# Side-chain replacements in a minibinder against a DUF3617 protein

The binder covered a methionine-rich surface of a DUF3617 domain-containing protein from Sphingomonas sp., formed by a sheet, a neighboring helix and loops, with charged residues around its edge.

Target sequence: MLKHATIVLMTVVPLAACNSSPTIEAKNATVAEVAEKVDKAGAVVEFLRPGKWLNKASIVELSAPGMPPEVADNMKAMMAKKPGTEQCMKEGDVRKPKTDFFAGNKNCRYDHFKMGDGVIDAKMRCTIGGHTQLMTMAGDYKPDEYHMTMTTEMDRGASAPAGAMGSMTMKMRVDGKRTGECDAKTS

Starting 67-residue binder: SKYDDDYIVIIQYDKDGKVERRLAFDMDLYILRPIDEEEAEELLKRRYPNGKDIYVEDGGFKVYKVR

Structure prediction before any mutation:
Amino acid sequence: MLKHATIVLMTVVPLAACNSSPTIEAKNATVAEVAEKVDKAGAVVEFLRPGKWLNKASIVELSAPGMPPEVADNMKAMMAKKPGTEQCMKEGDVRKPKTDFFAGNKNCRYDHFKMGDGVIDAKMRCTIGGHTQLMTMAGDYKPDEYHMTMTTEMDRGASAPAGAMGSMTMKMRVDGKRTGECDAKTS
Amino acid sequence: SKYDDDYIVIIQYDKDGKVERRLAFDMDLYILRPIDEEEAEELLKRRYPNGKDIYVEDGGFKVYKVR
């Protein structure tokens, strides 16, 4: 009888670990808590390769109550004419998501953060000077490229009359590509 | 560096001509955020101390590009 050999063979049928990458997930978390999870995940340092990156963004939608189409169209045009931004991403930068650059340096929390399996999906809520700002980021990534949609929504602020509505919404597309190694002189 | 970032400054006025909100859009970091009067003045003076780059003025909005 080979039943005990069959049990050993069943224990050798591993999960498809080689088909999955580490996944980071957090809910109702501070920027620091998310950064710590990413840092502790160490093995995820390969999400984006360190190196020189070219990033380019466009404004897909911009609206607010009372905003003339000409204002929105001018802002879209200004962004469309801007050349891509080249940055050096160092190894330490890869281990920490650059989530705080969306909100600046104010009181922000993630409603959720998910990163793994070539997908990022996050929603951050900030309070800045009496304004509530909601930011979302969704996209895909590989070691040498990423493609993201970012949405910013902000209210009119605490001074607006009761029942008044007046939020501003901006939707952006951001694309990045690794172009090589950082220069020794990259500041 | 952040000193080299391009900004768009947006000043929105209410129907009485008072400032309703001030926003900065960092064109290099892709961040749109509210700013106070001091930061708006700082941004408008950084690249053009005499404040010449009004791109659009319409519907109670003034939009400045700051390079």

All structures and binding effects described here were computed, not measured. Each design was made from and compared with the reference, the best binder up to that point. Replacements always refer to binder residues.

Design 1. Leu23 to Ile, Ile31 to Ala and Phe61 to Lys together came out far behind in the prediction. Ile23 still lay against target Met154 and Met168, but Ala31 lost target Phe101 and Phe102, Lys61 lost target Met67 and Pro68, and the binder shifted. The loss of nonpolar contact was a likely cause, though no single replacement could be blamed.

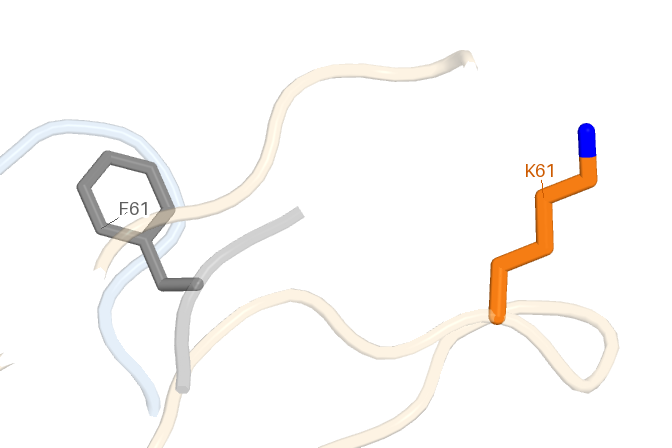
Phe61 to Lys, with the old binder laid onto the new pose and no target residue near enough to draw; close-ups show old side chains gray, new ones orange and target residues blue. In every panel, a dashed line is a polar contact in that particular model; the text follows the consensus of the predictions, so the two can differ.

Design 2. Lys15 to Glu left the prediction about level. Neither side chain held a lasting target contact from this loop, which probably explained why reversing the charge mattered so little.

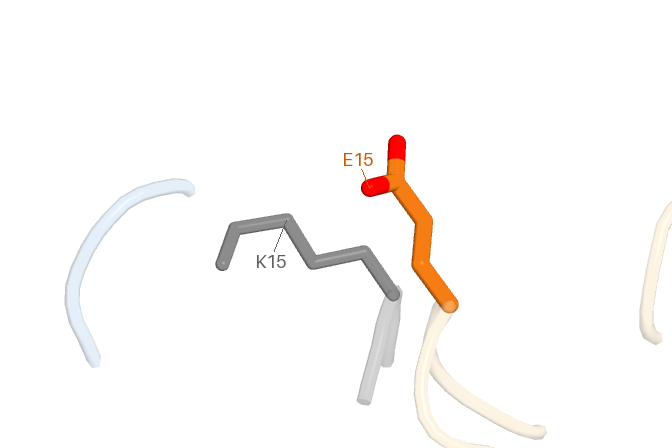
Lys15 to Glu, with no target residue near enough to draw.

Design 3. With Tyr30 to Trp, the prediction was essentially unchanged. The larger ring on the third strand kept target Ala57, Met172 and Val174, while giving up target Met79 and a hydrogen bond to the target's Asn55 backbone. The site seemed to accept either aromatic residue, and the reference kept tyrosine.

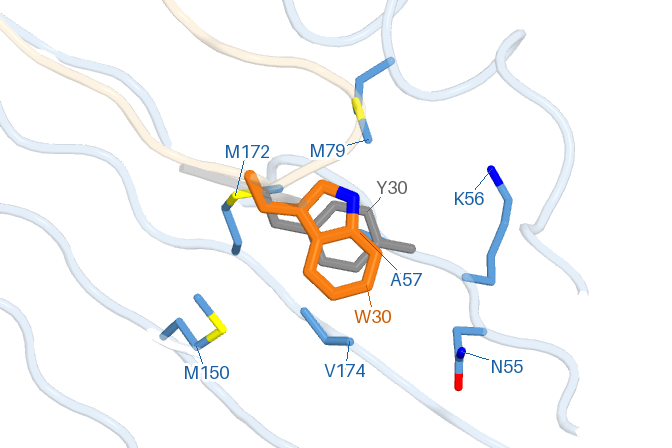
Tyr30 to Trp, with target Asn55, Ala57, Met79, Met172 and Val174.

Design 4. Asp28 to Ser, Leu29 to Phe and Pro34 to Ser came out behind in the prediction. Loop residue Ser28 lost aspartate's salt bridge to target Lys82 and hydrogen bond to target Thr85. Phe29, like leucine, only grazed the target. Ser34 traded packing against target Ile128, His131 and Met154 for a backbone hydrogen bond to target Gln133. Either loss could have contributed.

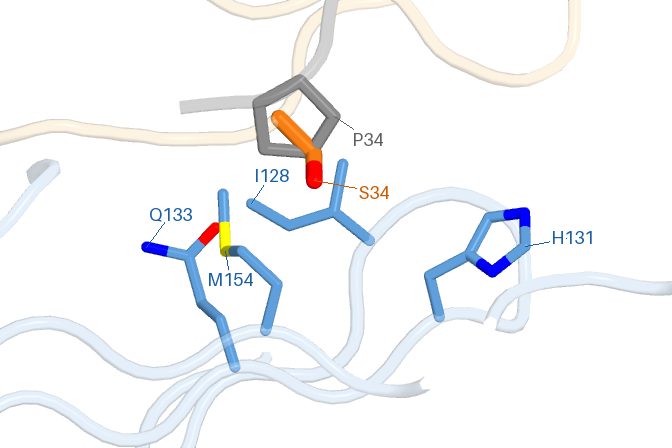
Pro34 to Ser, with target Ile128, His131, Gln133 and Met154.

Design 5. Asp58 to Lys came out ahead in the prediction and became the reference. On the fourth strand, aspartate had rested on target Pro68, close to the like charge of target Glu70. Lysine lay against both, so the gain plausibly came from turning repulsion into attraction.

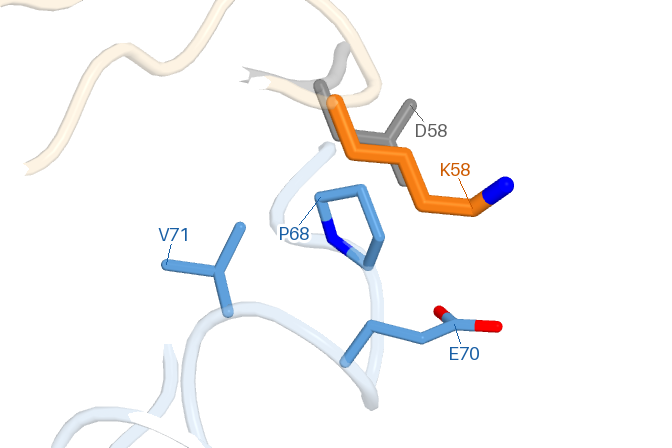
Asp58 to Lys, with target Pro68, Glu70 and Val71.

Design 6. Leu32 to Tyr put the binder behind in the prediction. This third-strand position kept its backbone hydrogen bond to target Gln133 and its packing against target Met154, Met168 and Met170, and added target Thr152. Those contacts did not explain the setback, although a rigid ring with a hydroxyl may have fitted less comfortably.

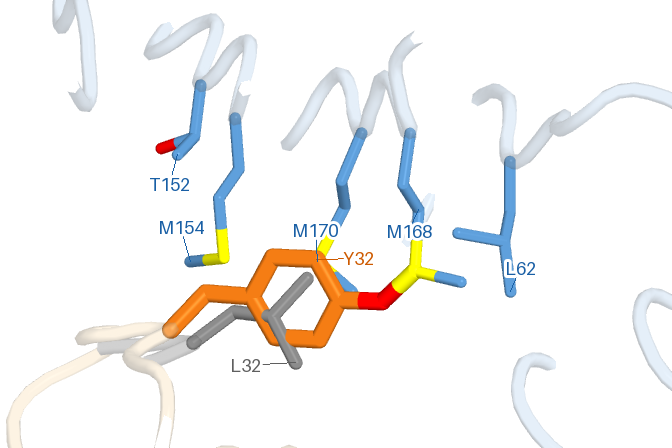
Leu32 to Tyr, with target Thr152, Met154, Met168 and Met170.

Design 7. Combining Arg21 to Leu, Phe25 to Leu and Leu32 to Phe left the design far behind in the prediction. Leu21 lost target Met165 and only brushed its neighbors. Leu25 kept target Met170 and Met172 but no longer reached Met79, while Phe32 exchanged target Met154 for Leu62 and Thr152. The binder moved and its Asp28 salt bridge broke, perhaps because the nonpolar center had been reshaped.

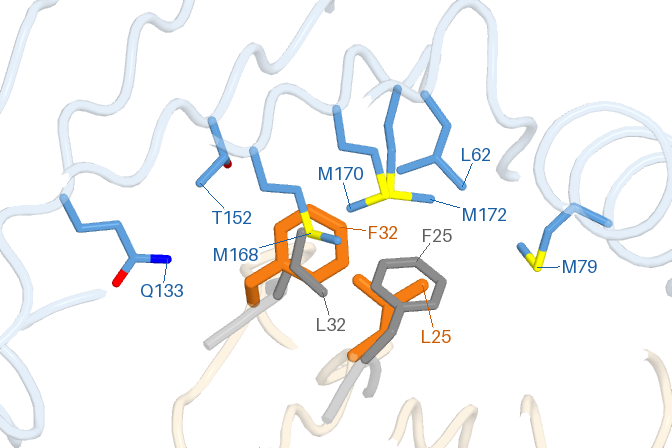
Leu32 to Phe and Phe25 to Leu, with target Leu62, Met79, Thr152, Met168, Met170 and Met172.

Design 8. Ser1 to Phe came out about even in the prediction. The binder's first residue made no stable target contact in either form, so the ring apparently had nothing to grip.

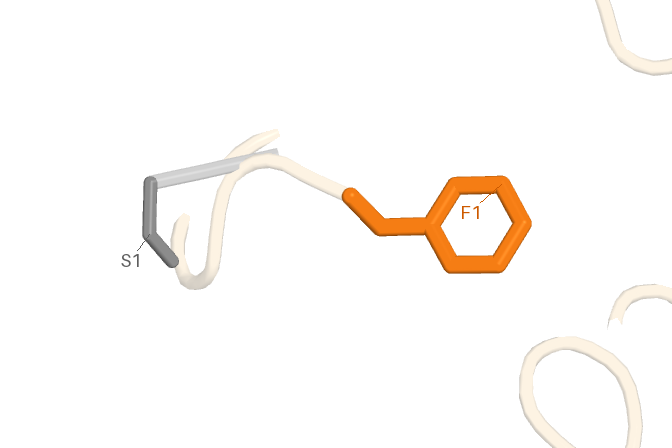
Ser1 to Phe, with the old binder laid onto the new pose and no target residue near enough to draw.

Design 9. After Met27 to Arg, the binder fell far behind in the prediction. From its loop, methionine had nestled against target Met78, Met79 and Lys82. Arginine lost that packing and brought a positive charge near target Lys82, whose salt bridge to binder Asp28 disappeared. Repulsion and lost nonpolar contact probably compounded each other.

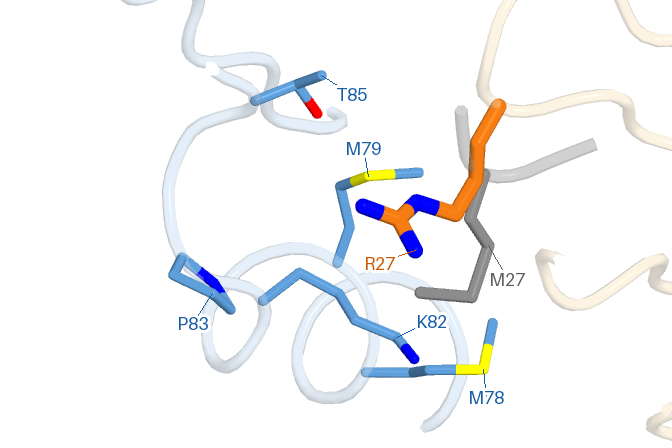
Met27 to Arg, with target Met78, Met79 and Lys82.

Design 10. Ile8 to Leu, Glu20 to Asp and Pro34 to Asp finished level with the reference in the prediction. Leu8 preserved contact with target Met75 and Met78, and Asp20 gave up only a glancing touch on target Ala164. Asp34 rested on target His131 instead of Ile128 and Met154, while binder Arg21 gained a salt bridge to target Asp155. Proline therefore seemed dispensable, at least in this combination.

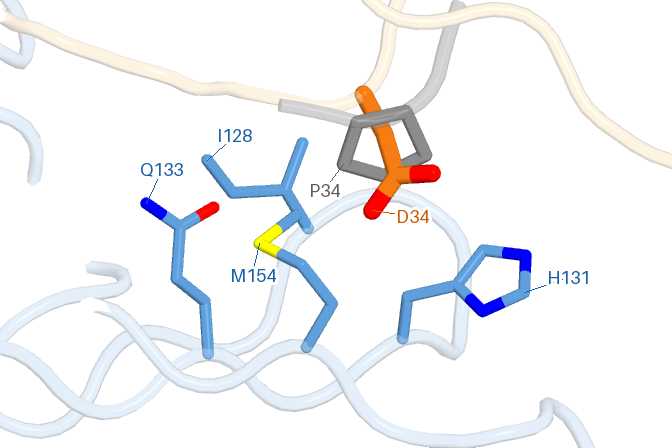
Pro34 to Asp, with target Ile128, His131 and Met154.

Design 11. Ile8 to Val, Leu23 to Phe and Lys58 to Asp ended up behind in the prediction. The shorter Val8 kept target Met75 but lost Met78, and Phe23 retained target Met154 and Met168. Asp58 no longer lay against target Glu70. Undoing the gain of design 5 might alone have accounted for the result.

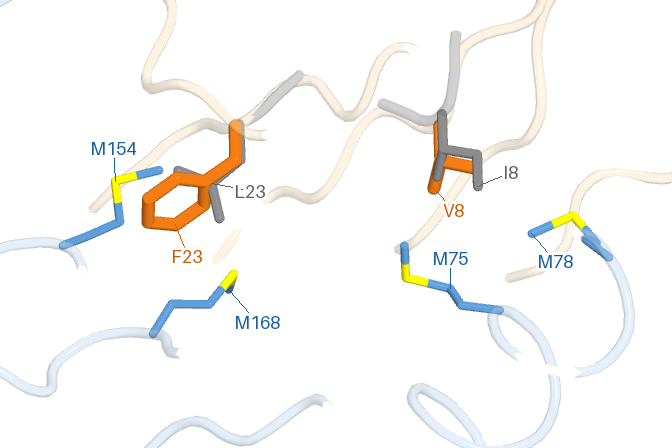
Leu23 to Phe and Ile8 to Val, with target Met75, Met78, Met154 and Met168.

Design 12. The prediction placed Met27 to Leu, Tyr30 to Asn and Phe61 to Glu far behind, with no reliable binding position. In the reference, Met27 had covered the target helix, Tyr30 the patch around target Ala57 and Val174, and Phe61 target Gly66 to Pro68 and Val71. Making both aromatic sites polar probably removed important anchors, but the new contacts could not be read.

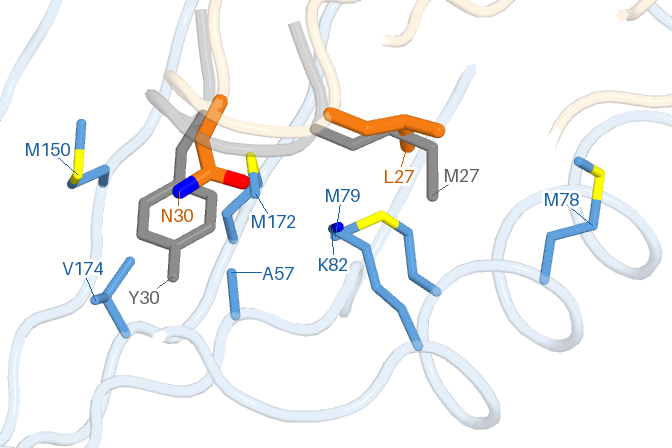
Tyr30 to Asn and Met27 to Leu, with target Ala57, Met78, Met79, Lys82, Met172 and Val174.

Design 13. Leu23 to Lys, Phe25 to Gln and Phe61 to Tyr came out far behind in the prediction, and the binder's placement was uncertain. Leu23 and Phe25, on the second strand, had covered target Met154, Met168, Met79, Met170 and Met172. Such oily side chains offer little to charged or polar groups, a likelier cause than the hydroxyl added at position 61.

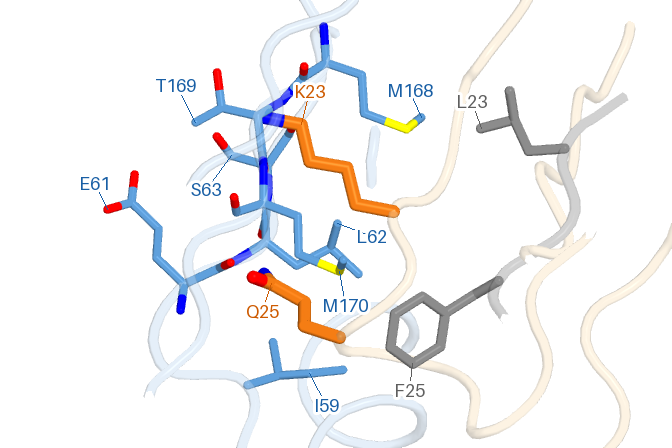
Leu23 to Lys and Phe25 to Gln, with the variant laid onto the earlier pose beside target Leu62, Met168 and Met170.

Design 14. On its own, Leu32 to Asn dropped the design far behind in the prediction. Asparagine kept the backbone bond and added hydrogen bonds to target Gln133 and Thr152, but lost target Met154, Met168 and Met170. The new bonds apparently could not repay the lost packing. Together with design 6, this suggested that both shape and nonpolar character mattered here.

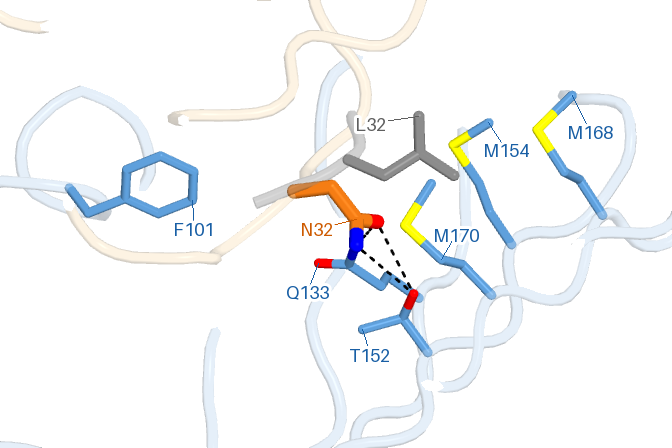
Leu32 to Asn, with target Gln133, Thr152, Met154, Met168 and Met170.

Design 15. Lys2 to Asp, Ile54 to Glu and Lys65 to Trp came out ahead in the prediction, and all were carried into the new reference. Position 2 stayed clear of the target. Loop position 54, previously without a stable contact, formed a salt bridge to target Lys81. On the fifth strand, Trp65 extended lysine's contact with target Met78 to Lys81 and Lys82, whose long carbon chains can support a ring. Charge pairing and broader packing may both have helped, but neither was tested alone.

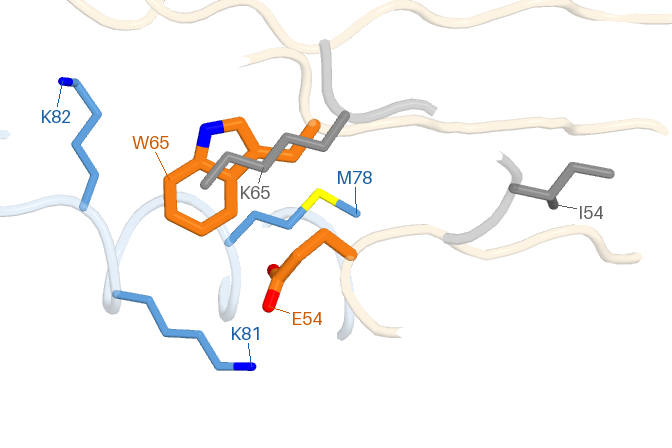
Lys65 to Trp and Ile54 to Glu, with target Met78, Lys81 and Lys82.

Design 16. With Phe25 to Gln, Asp28 to Trp and Leu32 to Gln, the binder came out far behind in the prediction and changed position. Gln25 hydrogen-bonded to target Thr152 and kept Met170, but lost Met79 and Met172. Trp28 swapped polar bonds to target Lys82 and Thr85 for packing on Tyr146 and Val174. Gln32 kept target Gln133 and Met154 but lost Thr152. Amides again seemed poorly suited to the methionine patch, though the lost salt bridge could also have mattered.

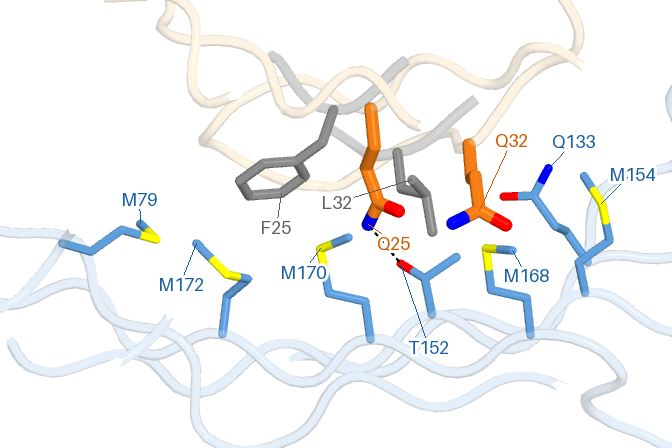
Leu32 to Gln and Phe25 to Gln, with target Met79, Thr152, Met154, Met170 and Met172.

Design 17. Arg21 to Met finished behind in the prediction. From the second strand, arginine had hydrogen-bonded to the backbone of target Asp155 and Gly166, whereas methionine simply rested on target His131 and Met165. This edge seemed to prefer a hydrogen-bond donor, which leucine in design 7 also lacked.

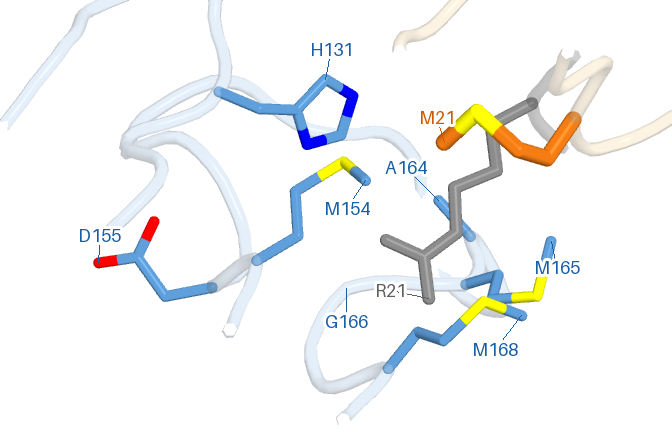
Arg21 to Met, with target His131, Asp155, Met165 and Gly166.

Design 15 was the best overall, carrying Lys2 to Asp, Ile54 to Glu, Asp58 to Lys and Lys65 to Trp. It came out far ahead of the start in the prediction, with a confidently modelled interface.

Final binder: SDYDDDYIVIIQYDKDGKVERRLAFDMDLYILRPIDEEEAEELLKRRYPNGKDEYVEKGGFKVYWVR

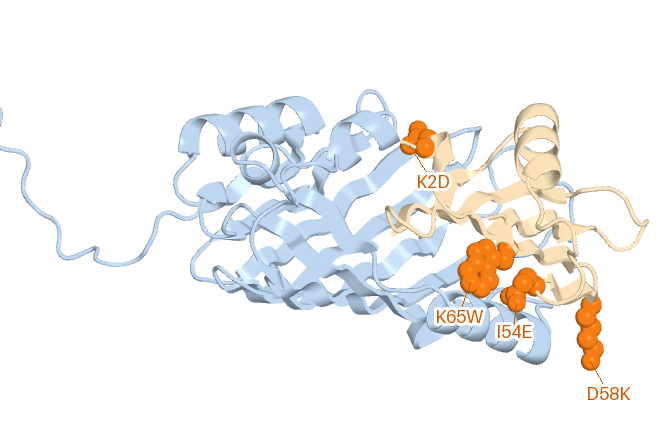
The final complex, with the target pale blue, the binder pale orange and side chains that differ from the start as orange spheres.

The predictions favored a nonpolar center against the target's methionines. Single replacements supported keeping binder Met27 and Leu32, and allowed either tyrosine or tryptophan at position 30. Combined replacements suggested, less directly, retaining binder Leu23, Phe25, Ile31 and Phe61.

At the edge, the predictions favored complementary polar groups: binder Lys58 beside target Glu70, binder Arg21 bonding to the target's loop backbone and, on evidence from combinations, binder Asp28 at target Lys82 and binder Glu54 with Trp65 near target Lys81. They disfavored polar side chains within the methionine patch, aromatic rings at binder position 32, and like charges facing target Glu70 or Lys82.